Q: An arginine lies among acidic and hydrophobic residues at this site, on a lipocalin-like domain-containing protein from Alphaproteobacteria. The binder is an antibody Fv.

The target sequence is: MTRRASGLAKAFQGRWRIVEMDLWDNDYLDLLEPAYITFAGEHDGRFVFGAVQGSLDVRYGSRDGSACAEFSWEGLNDADPACGRGWVMLGTAGRLVGHIFIHNSDDSGFVAEPD

The starting design is: VH: QVQLQESGAELVRPGASVKLSCKASGYTSTRAVMNWVKQRPGQGLEWIGNIFPSDDKINYNQKFKDKATLTVDKSSNTAYIQLSSPTSEDSAVYYCTRDEYTITYWGQGTTLTVSA VL: DIQLTQSPALMSASPGEKVTMTCSASSSITRVYWYQQKPRSSPKPWIYLASFLTSGVPARFSGSGSGTSYSLTISSMEAEDAATYYCQQIRLLIATFGGGTKLELK

Modelled complex:
Amino acid sequence: MTRRASGLAKAFQGRWRIVEMDLWDNDYLDLLEPAYITFAGEHDGRFVFGAVQGSLDVRYGSRDGSACAEFSWEGLNDADPACGRGWVMLGTAGRLVGHIFIHNSDDSGFVAEPD
Amino acid sequence: QVQLQESGAELVRPGASVKLSCKASGYTSTRAVMNWVKQRPGQGLEWIGNIFPSDDKINYNQKFKDKATLTVDKSSNTAYIQLSSPTSEDSAVYYCTRDEYTITYWGQGTTLTVSA
Amino acid sequence: DIQLTQSPALMSASPGEKVTMTCSASSSITRVYWYQQKPRSSPKPWIYLASFLTSGVPARFSGSGSGTSYSLTISSMEAEDAATYYCQQIRLLIATFGGGTKLELK
């Protein structure tokens, strides 16, 4: 991942509603609250989907015509401590497309829209 | 690699509804977004709208809301635009575009001519 | 609704000249794209997110800007750069194109 200035971080800034995941249906996504992922500042963020929630540590870059954010996260899966990694790309249509990995557990693609 | 094949040139009379198609092939994803763009002769590009097949969301440029209807046939990976009550102002090249994640593919364009 | 105004609508440049064209937005935007279109051809993605070159775009091209003012610059004009350039913005899943700047070889 090529390190880029805070301009790439600005493209991801804000709150994004997770509207679809590969592994879980929509009834699960909004279990605790409407599923979302946020990006803030140069390295921060948070997500919630289903019973999973995490705080992000983000690094921004670009790959051949696309802006990319890669992250690690830590938080909870239900009541249990959990952590993992993931990535997102910002498409020309204005959606996020990405993937979240739960350490030693499930992983899923996701799509998010501006909220 | 994704290829977009748009339908052939059309000549229609005013008021006769017309439906243009855009078939995607190659290495396509289920999350791609299809767009339509209008360009009149010697003029600029106008975004008409998009359709998100994964959740059936459709967004329109307000200018085209009562003119264009966007649909998709997921089984054939084909997007459509239907133009209602065409007039000479609808004579243009119509491009379909497909956003595969961060790469935008453009079709070759379909020329629509609405006879006077 | 966001409106994009490109200027100039038409310009000429000799080989080697520096070229700058602008795209102004009616309100602040962040997702700005540029396309190059040659006669009888589909537009080609050229610059994404205001400043990043699409694969295959010559290094003499650059993009810059923020807020309501964005520009595309060619550091040294080449004959093959003669084309029409469009800016585009995307906000809340809605896209808008600018009117275009036609760049001719002098």
């Amino acid at each position: 991942m090529t390190r880029r200035a805070s301009g790439l971080a600005k493209a991801f800034q804000g709150r994004w509603r997770i509207v679809e995941m590969d592994l879980w249906d929509n009834d699960y996504l909004d279990l605790l609250e409407p599923a979302y992922i946020t990006f803030a500042g140069e390295h921060d963020g948070r997500f919630v989907f289903g019973a999973v929630q995490g705080s992000l540590d983000v690094r921004y870059g670009s790959r051949d015509g696309s802006a990319c954010a890669e992250f690690s996260w830590e938080g909870l899966n239900d009541a249990d401590p959990a952590c993992g990694r993931g990535w997102v790309m910002l498409g020309t249509a204005g959606r996020l497309v990405g993937h979240i990995f739960i350490h030693n557990s499930d992983d899923s693609g996701f799509v998010a829209e501006p909220d | 690699q994704v290829q977009l094949q748009e339908s052939g040139a059309e000549l229609v009379r005013p008021g006769a509804s017309v439906k243009l198609s855009c078939k995607a092939s190659g290495y396509t994803s289920t999350r791609a977004v299809m767009n339509w763009v209008k360009q009149r002769p010697g003029q600029g590009l106008e975004w008409i709208g998009n359709i998100f097949p994964s959740d059936d969301k459709i967004n329109y440029n307000q200018k085209f809301k009562d003119k264009a209807t966007l649909t998709v046939d997921k089984s054939s990976n084909t997007a459509y635009i239907q133009l209602s009550s065409p007039t000479s102002e609808d004579s243009a090249v119509y491009y379909c575009t497909r956003d595969e994640y961060t790469i935008t593919y453009w079709g070759q364009g379909t020329t629509l001519t609405v006879s006077a | 609704d966001i409106q994009l105004t490109q200027s100039p609508a038409l310009m000429s440049a000799s080989p080697g000249e520096k070229v700058t064209m602008t795209c102004s937005a009616s309100s602040s935007i962040t997702r700005v794209y540029w396309y190059q279109q040659k006669p009888r051809s589909s537009p080609k993605p050229w610059i994404y997110l205001a400043s990043f070159l699409t694969s295959g775009v010559p290094a003499r091209f650059s993009g810059s800007g923020s807020g309501t003012s964005y520009s595309l610059t060619i550091s040294s004009m080449e004959a093959e750069d003669a084309a029409t350039y469009y800016c585009q913005q995307i906000r809340l899943l809605i896209a808008t194109f600018g009117g275009g700047t036609k760049l001719e070889l002098k």

How should I read the results?

A: Structures and binding changes alike are computed by a model, not measured. H: and L: mark the binder's heavy and light chains, numbered sequentially; unprefixed residues, like that arginine, Arg95, are the target's. Each variant is compared with the parent, the best design so far.

Q: What does H:Tyr101 to Gly do in CDR-H3?

A: The tyrosine rests against Val97, and the variant ranks about the same without it. Glycine hydrogen-bonds to Thr92 through its backbone, perhaps offsetting the lost packing. The parent stays.

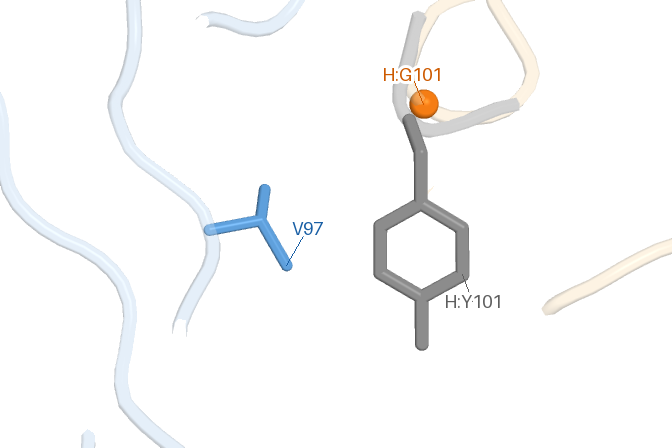
H:Tyr101 to Gly beside Val97, with the old side chain gray, the new one orange and target residues blue. Throughout, dashed lines are the polar contacts of just the one model drawn; only those that persist from model to model count as bonds in the text.

Q: And next door, H:Thr102 to Glu?

A: The threonine hydrogen-bonds to Ser66 and lies against both it and Met89. Predicted affinity falls, and the model finds no reliable pose. A charge may be poorly accommodated beside the nonpolar methionine.

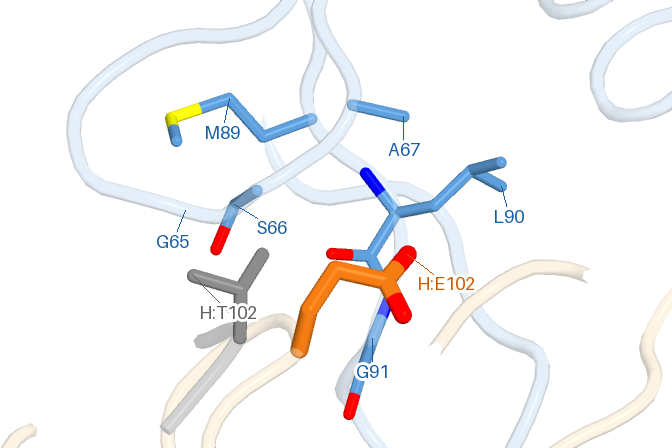
H:Thr102 to Glu, with Ser66, Met89 and Leu90.

Q: What about L:Tyr33 to Leu in CDR-L1?

A: This tyrosine only grazes Gly91 and Thr92. The variant ranks worse, with its placement uncertain. Such faint contacts don't explain that; the ring may support the binder's own loops.

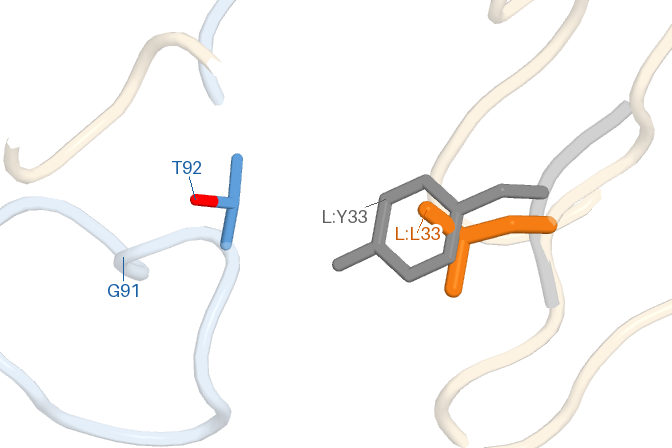
L:Tyr33 to Leu near Gly91 and Thr92.

Q: How does L:Leu49 to Phe fare in CDR-L2?

A: The leucine nestles against Ala11 and Leu90. With phenylalanine, the binder is far less likely to bind, by the model. No dependable pose emerges, possibly because the rigid ring is too bulky for the space.

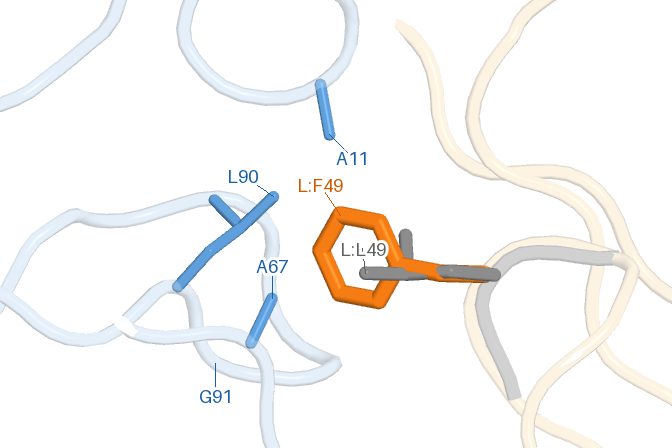
L:Leu49 to Phe, laid onto the parent's pose, with Ala11, Ala67 and Leu90.

Q: What happens with H:Thr102 to Asp?

A: This replaces the threonine that meets Ser66 and Met89, and the variant is expected to be a weaker binder. Its pose is unsettled, as with glutamate. Both acids fare poorly, which points to charge more than length.

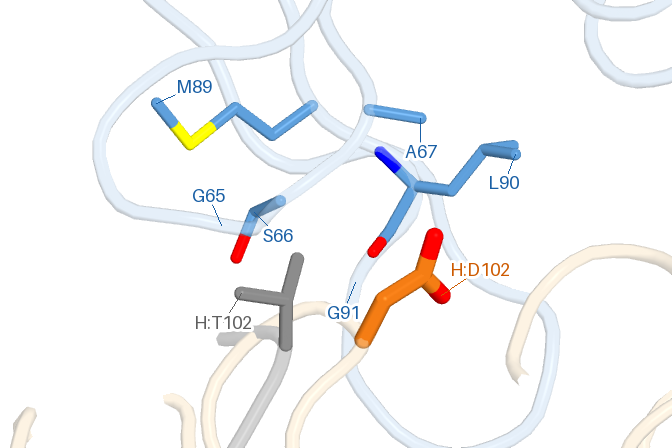
H:Thr102 to Asp, with Ser66, Met89 and Leu90.

Q: And H:Thr102 to Leu?

A: The same threonine goes, with its hydroxyl bond to Ser66. Predicted affinity rises, and this variant becomes the parent. Leucine leans on Met89, while the backbones of H:Asp99 and H:Glu100 gain hydrogen bonds to Arg95 and Thr92. Although H:Asp99 and H:Thr104 lose their bonds to Thr92, a nonpolar partner for the methionine seems worth the trade.

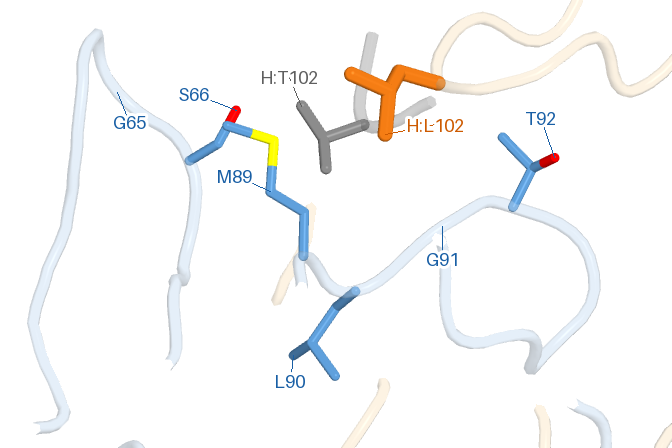
H:Thr102 to Leu, with Ser66, Met89 and Thr92.

Q: What does L:Leu49 to Val do?

A: In this parent the leucine touches Leu90. Predicted affinity holds steady, so the substitution is not kept. Valine reaches Leu90 too, suggesting that this spot accepts a smaller aliphatic group more readily than a ring.

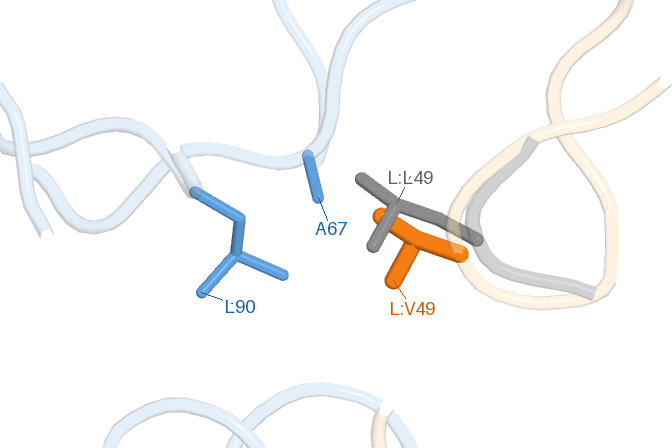
L:Leu49 to Val beside Ala67 and Leu90.

Q: What about L:Arg31 to Leu in CDR-L1?

A: The arginine lies along Leu90 and Gly94 and hydrogen-bonds to the backbone of Gly91 and Arg95. The variant ranks better and is the new parent. Leucine keeps the Leu90 contact without those bonds; elsewhere, H:Ser54 bonds to Glu20 and H:Asp99 regains its bond to Thr92. This patch probably suits a hydrocarbon better than a charge with no acidic partner.

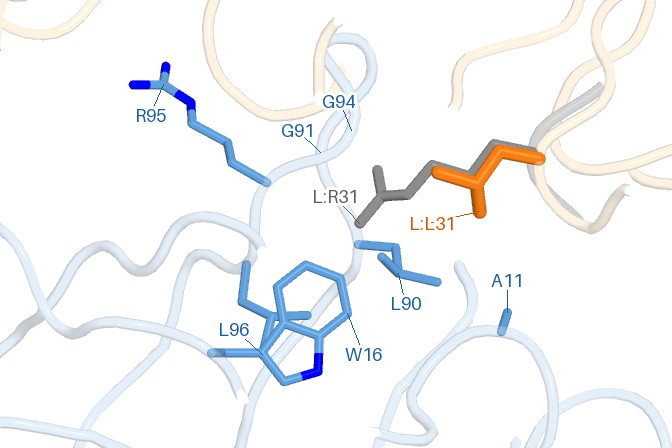
L:Arg31 to Leu, with Leu90, Gly91, Gly94 and Arg95.

Q: How does H:Ile103 to Lys fare in CDR-H3?

A: The isoleucine just brushes Thr92. The variant is expected to be a much weaker binder. Lysine is equally peripheral, yet H:Phe52 loses Ala93 and H:Ser54 loses its packing against Val19 and Glu20. Local contacts don't account for this; the added charge may disturb the loop in this parent.

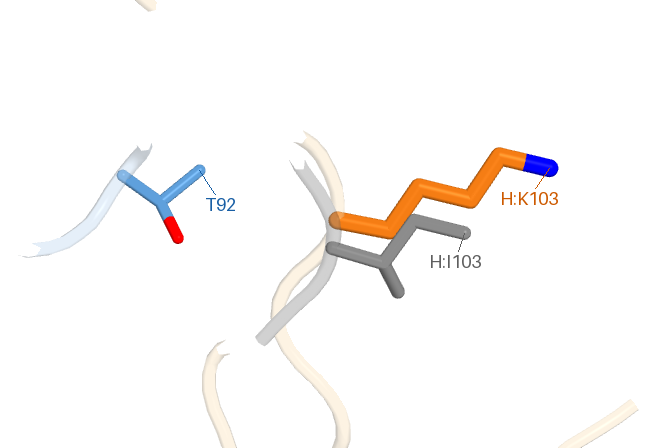
H:Ile103 to Lys near Thr92.

Q: And H:Phe52 to Met in CDR-H2?

A: The ring sits against Ala93 and Arg95. Without it, the binder is less likely to bind, by the model. Methionine merely skims Glu113, and H:Ser54 no longer packs against Val19 and Glu20. A flexible chain apparently cannot replace the ring's broad, flat face.

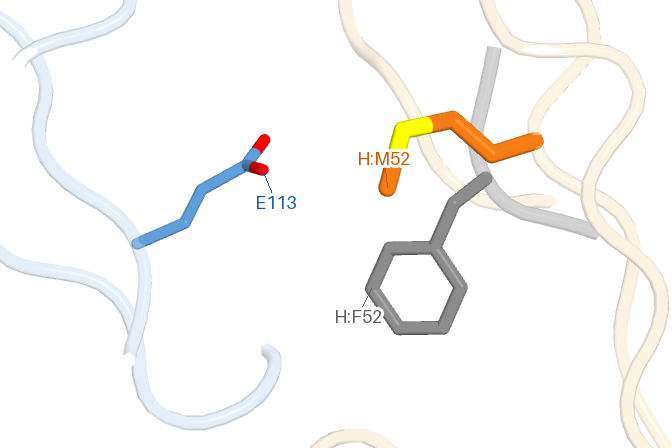
H:Phe52 to Met near Glu113, with the parent laid onto the variant's pose.

Q: What happens with H:Tyr101 to Asp?

A: Here the tyrosine touches Val97 and shares a main-chain hydrogen bond with Thr92. The variant is expected to be a stronger binder and becomes the parent. Aspartate keeps both interactions, adds backbone bonding to Thr92 and forms a salt bridge with Arg95. Since glycine made little difference in the starting design, the charge pair probably matters more than losing the ring.

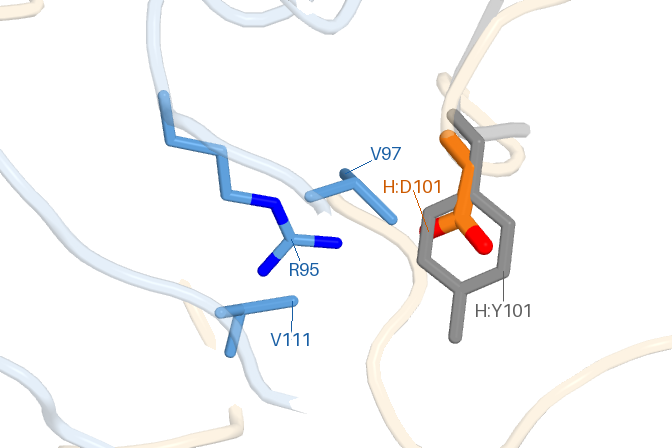
H:Tyr101 to Asp, with Arg95, Val97 and Val111.

Q: What does H:Ser54 to Gly do in CDR-H2?

A: The serine fits against Val19 and Glu20 and hydrogen-bonds to the glutamate. Predicted affinity falls. Glycine makes no lasting contact, and its neighbors H:Phe52 and H:Asp55 lose Ala93 and Val19, so the small hydroxyl side chain may anchor this loop.

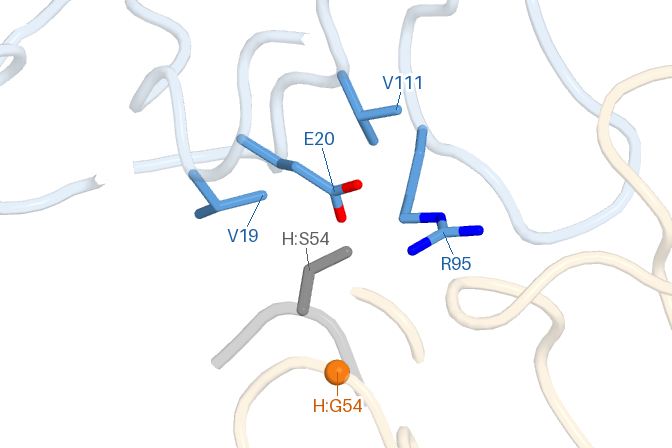
H:Ser54 to Gly, with Val19 and Glu20.

Q: What about H:Ile103 to Lys on the current parent?

A: The isoleucine still has only a glancing contact with Thr92. This time the variant ranks about level, and the parent stays. Lysine also hardly reaches Thr92, and H:Ser54 loses Val19. The two backgrounds differ only by H:Asp101, whose negative charge may offset the lysine, though the contacts don't show that.

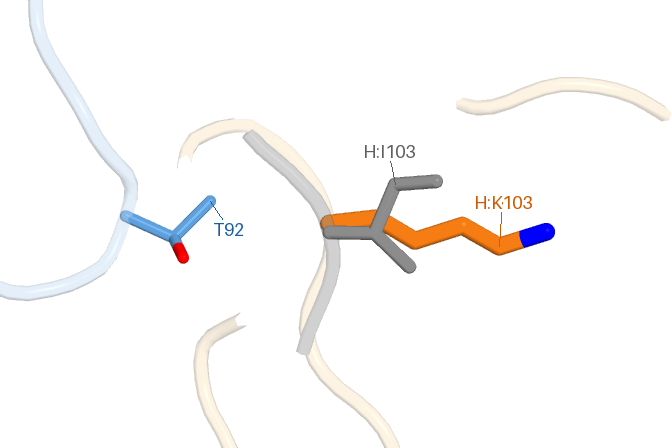
H:Ile103 to Lys beside Thr92.

Q: How does L:Leu93 to His fare in CDR-L3?

A: The leucine rests on Glu113 and Pro114. Predicted affinity falls steeply, and the model cannot place the binder with confidence. A polar ring may be a poor match for the proline's nonpolar surface.

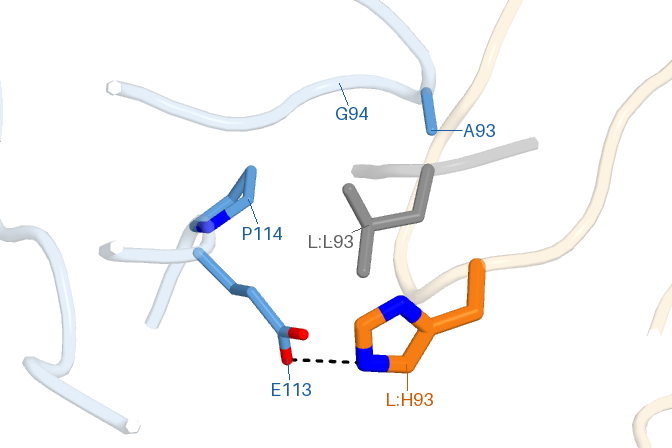
L:Leu93 to His, with Gly94, Glu113 and Pro114.

Q: And L:Leu93 to Tyr?

A: This replaces the same leucine against Glu113 and Pro114, and the variant ranks far worse. Tyrosine keeps both contacts and even hydrogen-bonds to the Pro114 backbone, but H:Ser54 loses its hold on Glu20. Together with histidine, this suggests that a ring here disturbs the wider fit.

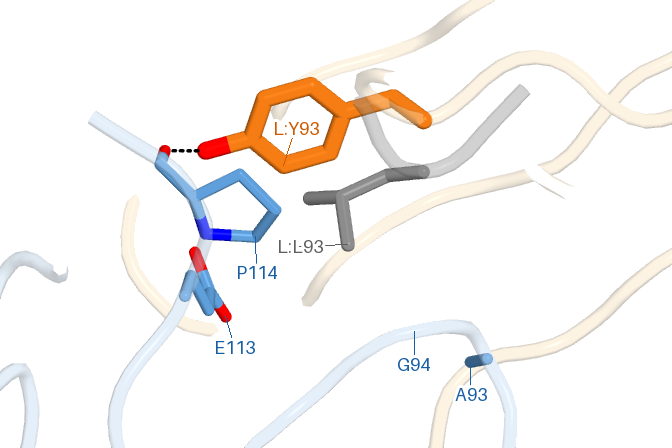
L:Leu93 to Tyr, with Gly94, Glu113 and Pro114.

Q: What happens with H:Asp55 to Ser in CDR-H2?

A: The aspartate touches Val19 and sits near the like charge of Glu113. The variant is about as likely to bind, by the model, and is not carried forward. Serine keeps Val19 and trades the charge clash for a hydrogen bond to Glu113, so that repulsion probably costs little.

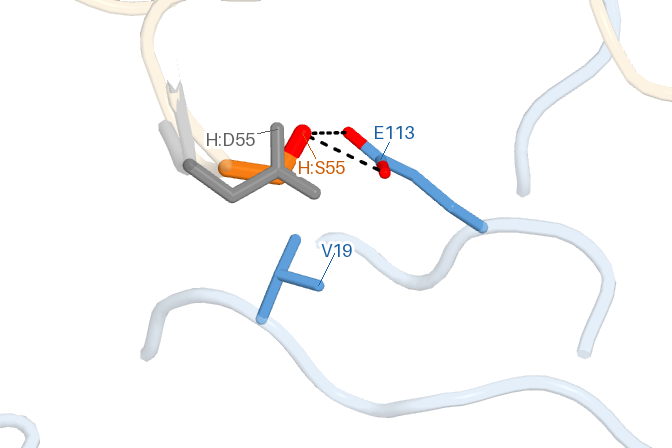
H:Asp55 to Ser, with Val19 and Glu113.

Q: And H:Asp55 to Trp?

A: This also removes the acid beside Val19 and Glu113. The variant is expected to be a far weaker binder, with no trustworthy pose. Because serine is tolerated, the indole's bulk is a likelier cause than the missing charge.

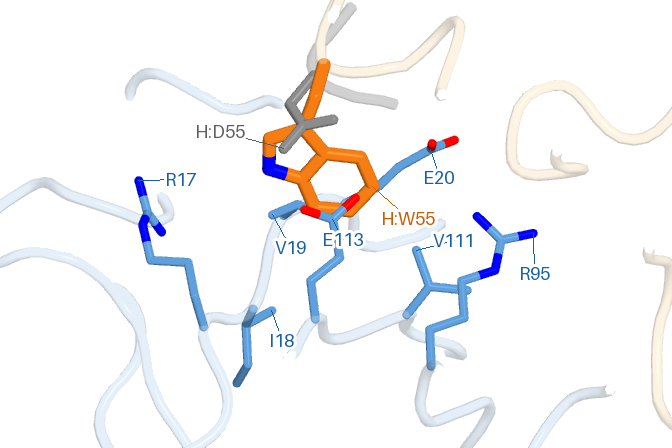
H:Asp55 to Trp, laid onto the parent's pose, with Val19, Glu20 and Glu113.

Q: Which design is best overall?

A: The one combining H:Thr102 to Leu, L:Arg31 to Leu and H:Tyr101 to Asp. It ranks far better than the start, and its predicted interface is confident.

Its sequence is: VH: QVQLQESGAELVRPGASVKLSCKASGYTSTRAVMNWVKQRPGQGLEWIGNIFPSDDKINYNQKFKDKATLTVDKSSNTAYIQLSSPTSEDSAVYYCTRDEDLITYWGQGTTLTVSA VL: DIQLTQSPALMSASPGEKVTMTCSASSSITLVYWYQQKPRSSPKPWIYLASFLTSGVPARFSGSGSGTSYSLTISSMEAEDAATYYCQQIRLLIATFGGGTKLELK

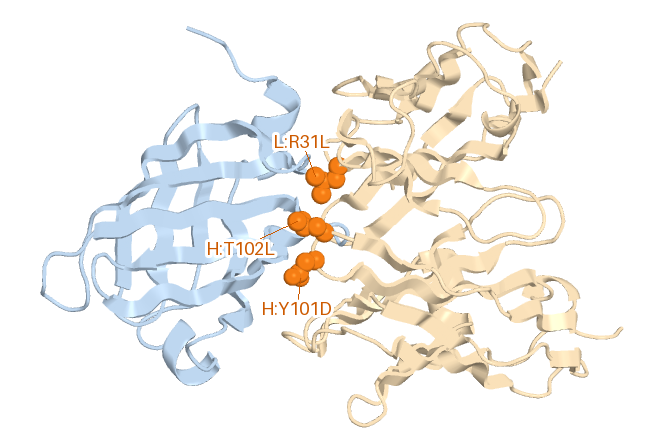
The whole final complex, with the target pale blue, the binder pale orange and side chains that differ from the start as orange spheres.

Q: So what does this target want from a binder?

A: The predictions favor aliphatic side chains on its nonpolar patches: H:Leu102 against Met89, L:Leu31 and a leucine or valine at L:49 against Leu90, and L:Leu93 against Pro114. They also favor the flat ring of H:Phe52 over Ala93 and Arg95, the hydroxyl of H:Ser54 at Glu20, and a small residue at H:55.

Charge does best with a partner, as H:Asp101 has in Arg95. The salt bridges from H:Arg31 to Asp22 and H:Lys57 to Glu113 persist, as do the bonds from H:Asp99 and H:Thr104 to Thr92, though no substitution tests those residues.

The model disfavors acids at H:102, phenylalanine at L:49, histidine or tyrosine at L:93, and tryptophan at H:55. Even positions with little target contact deserve care: the predictions favor keeping L:Tyr33, and lysine at H:103 is at best neutral.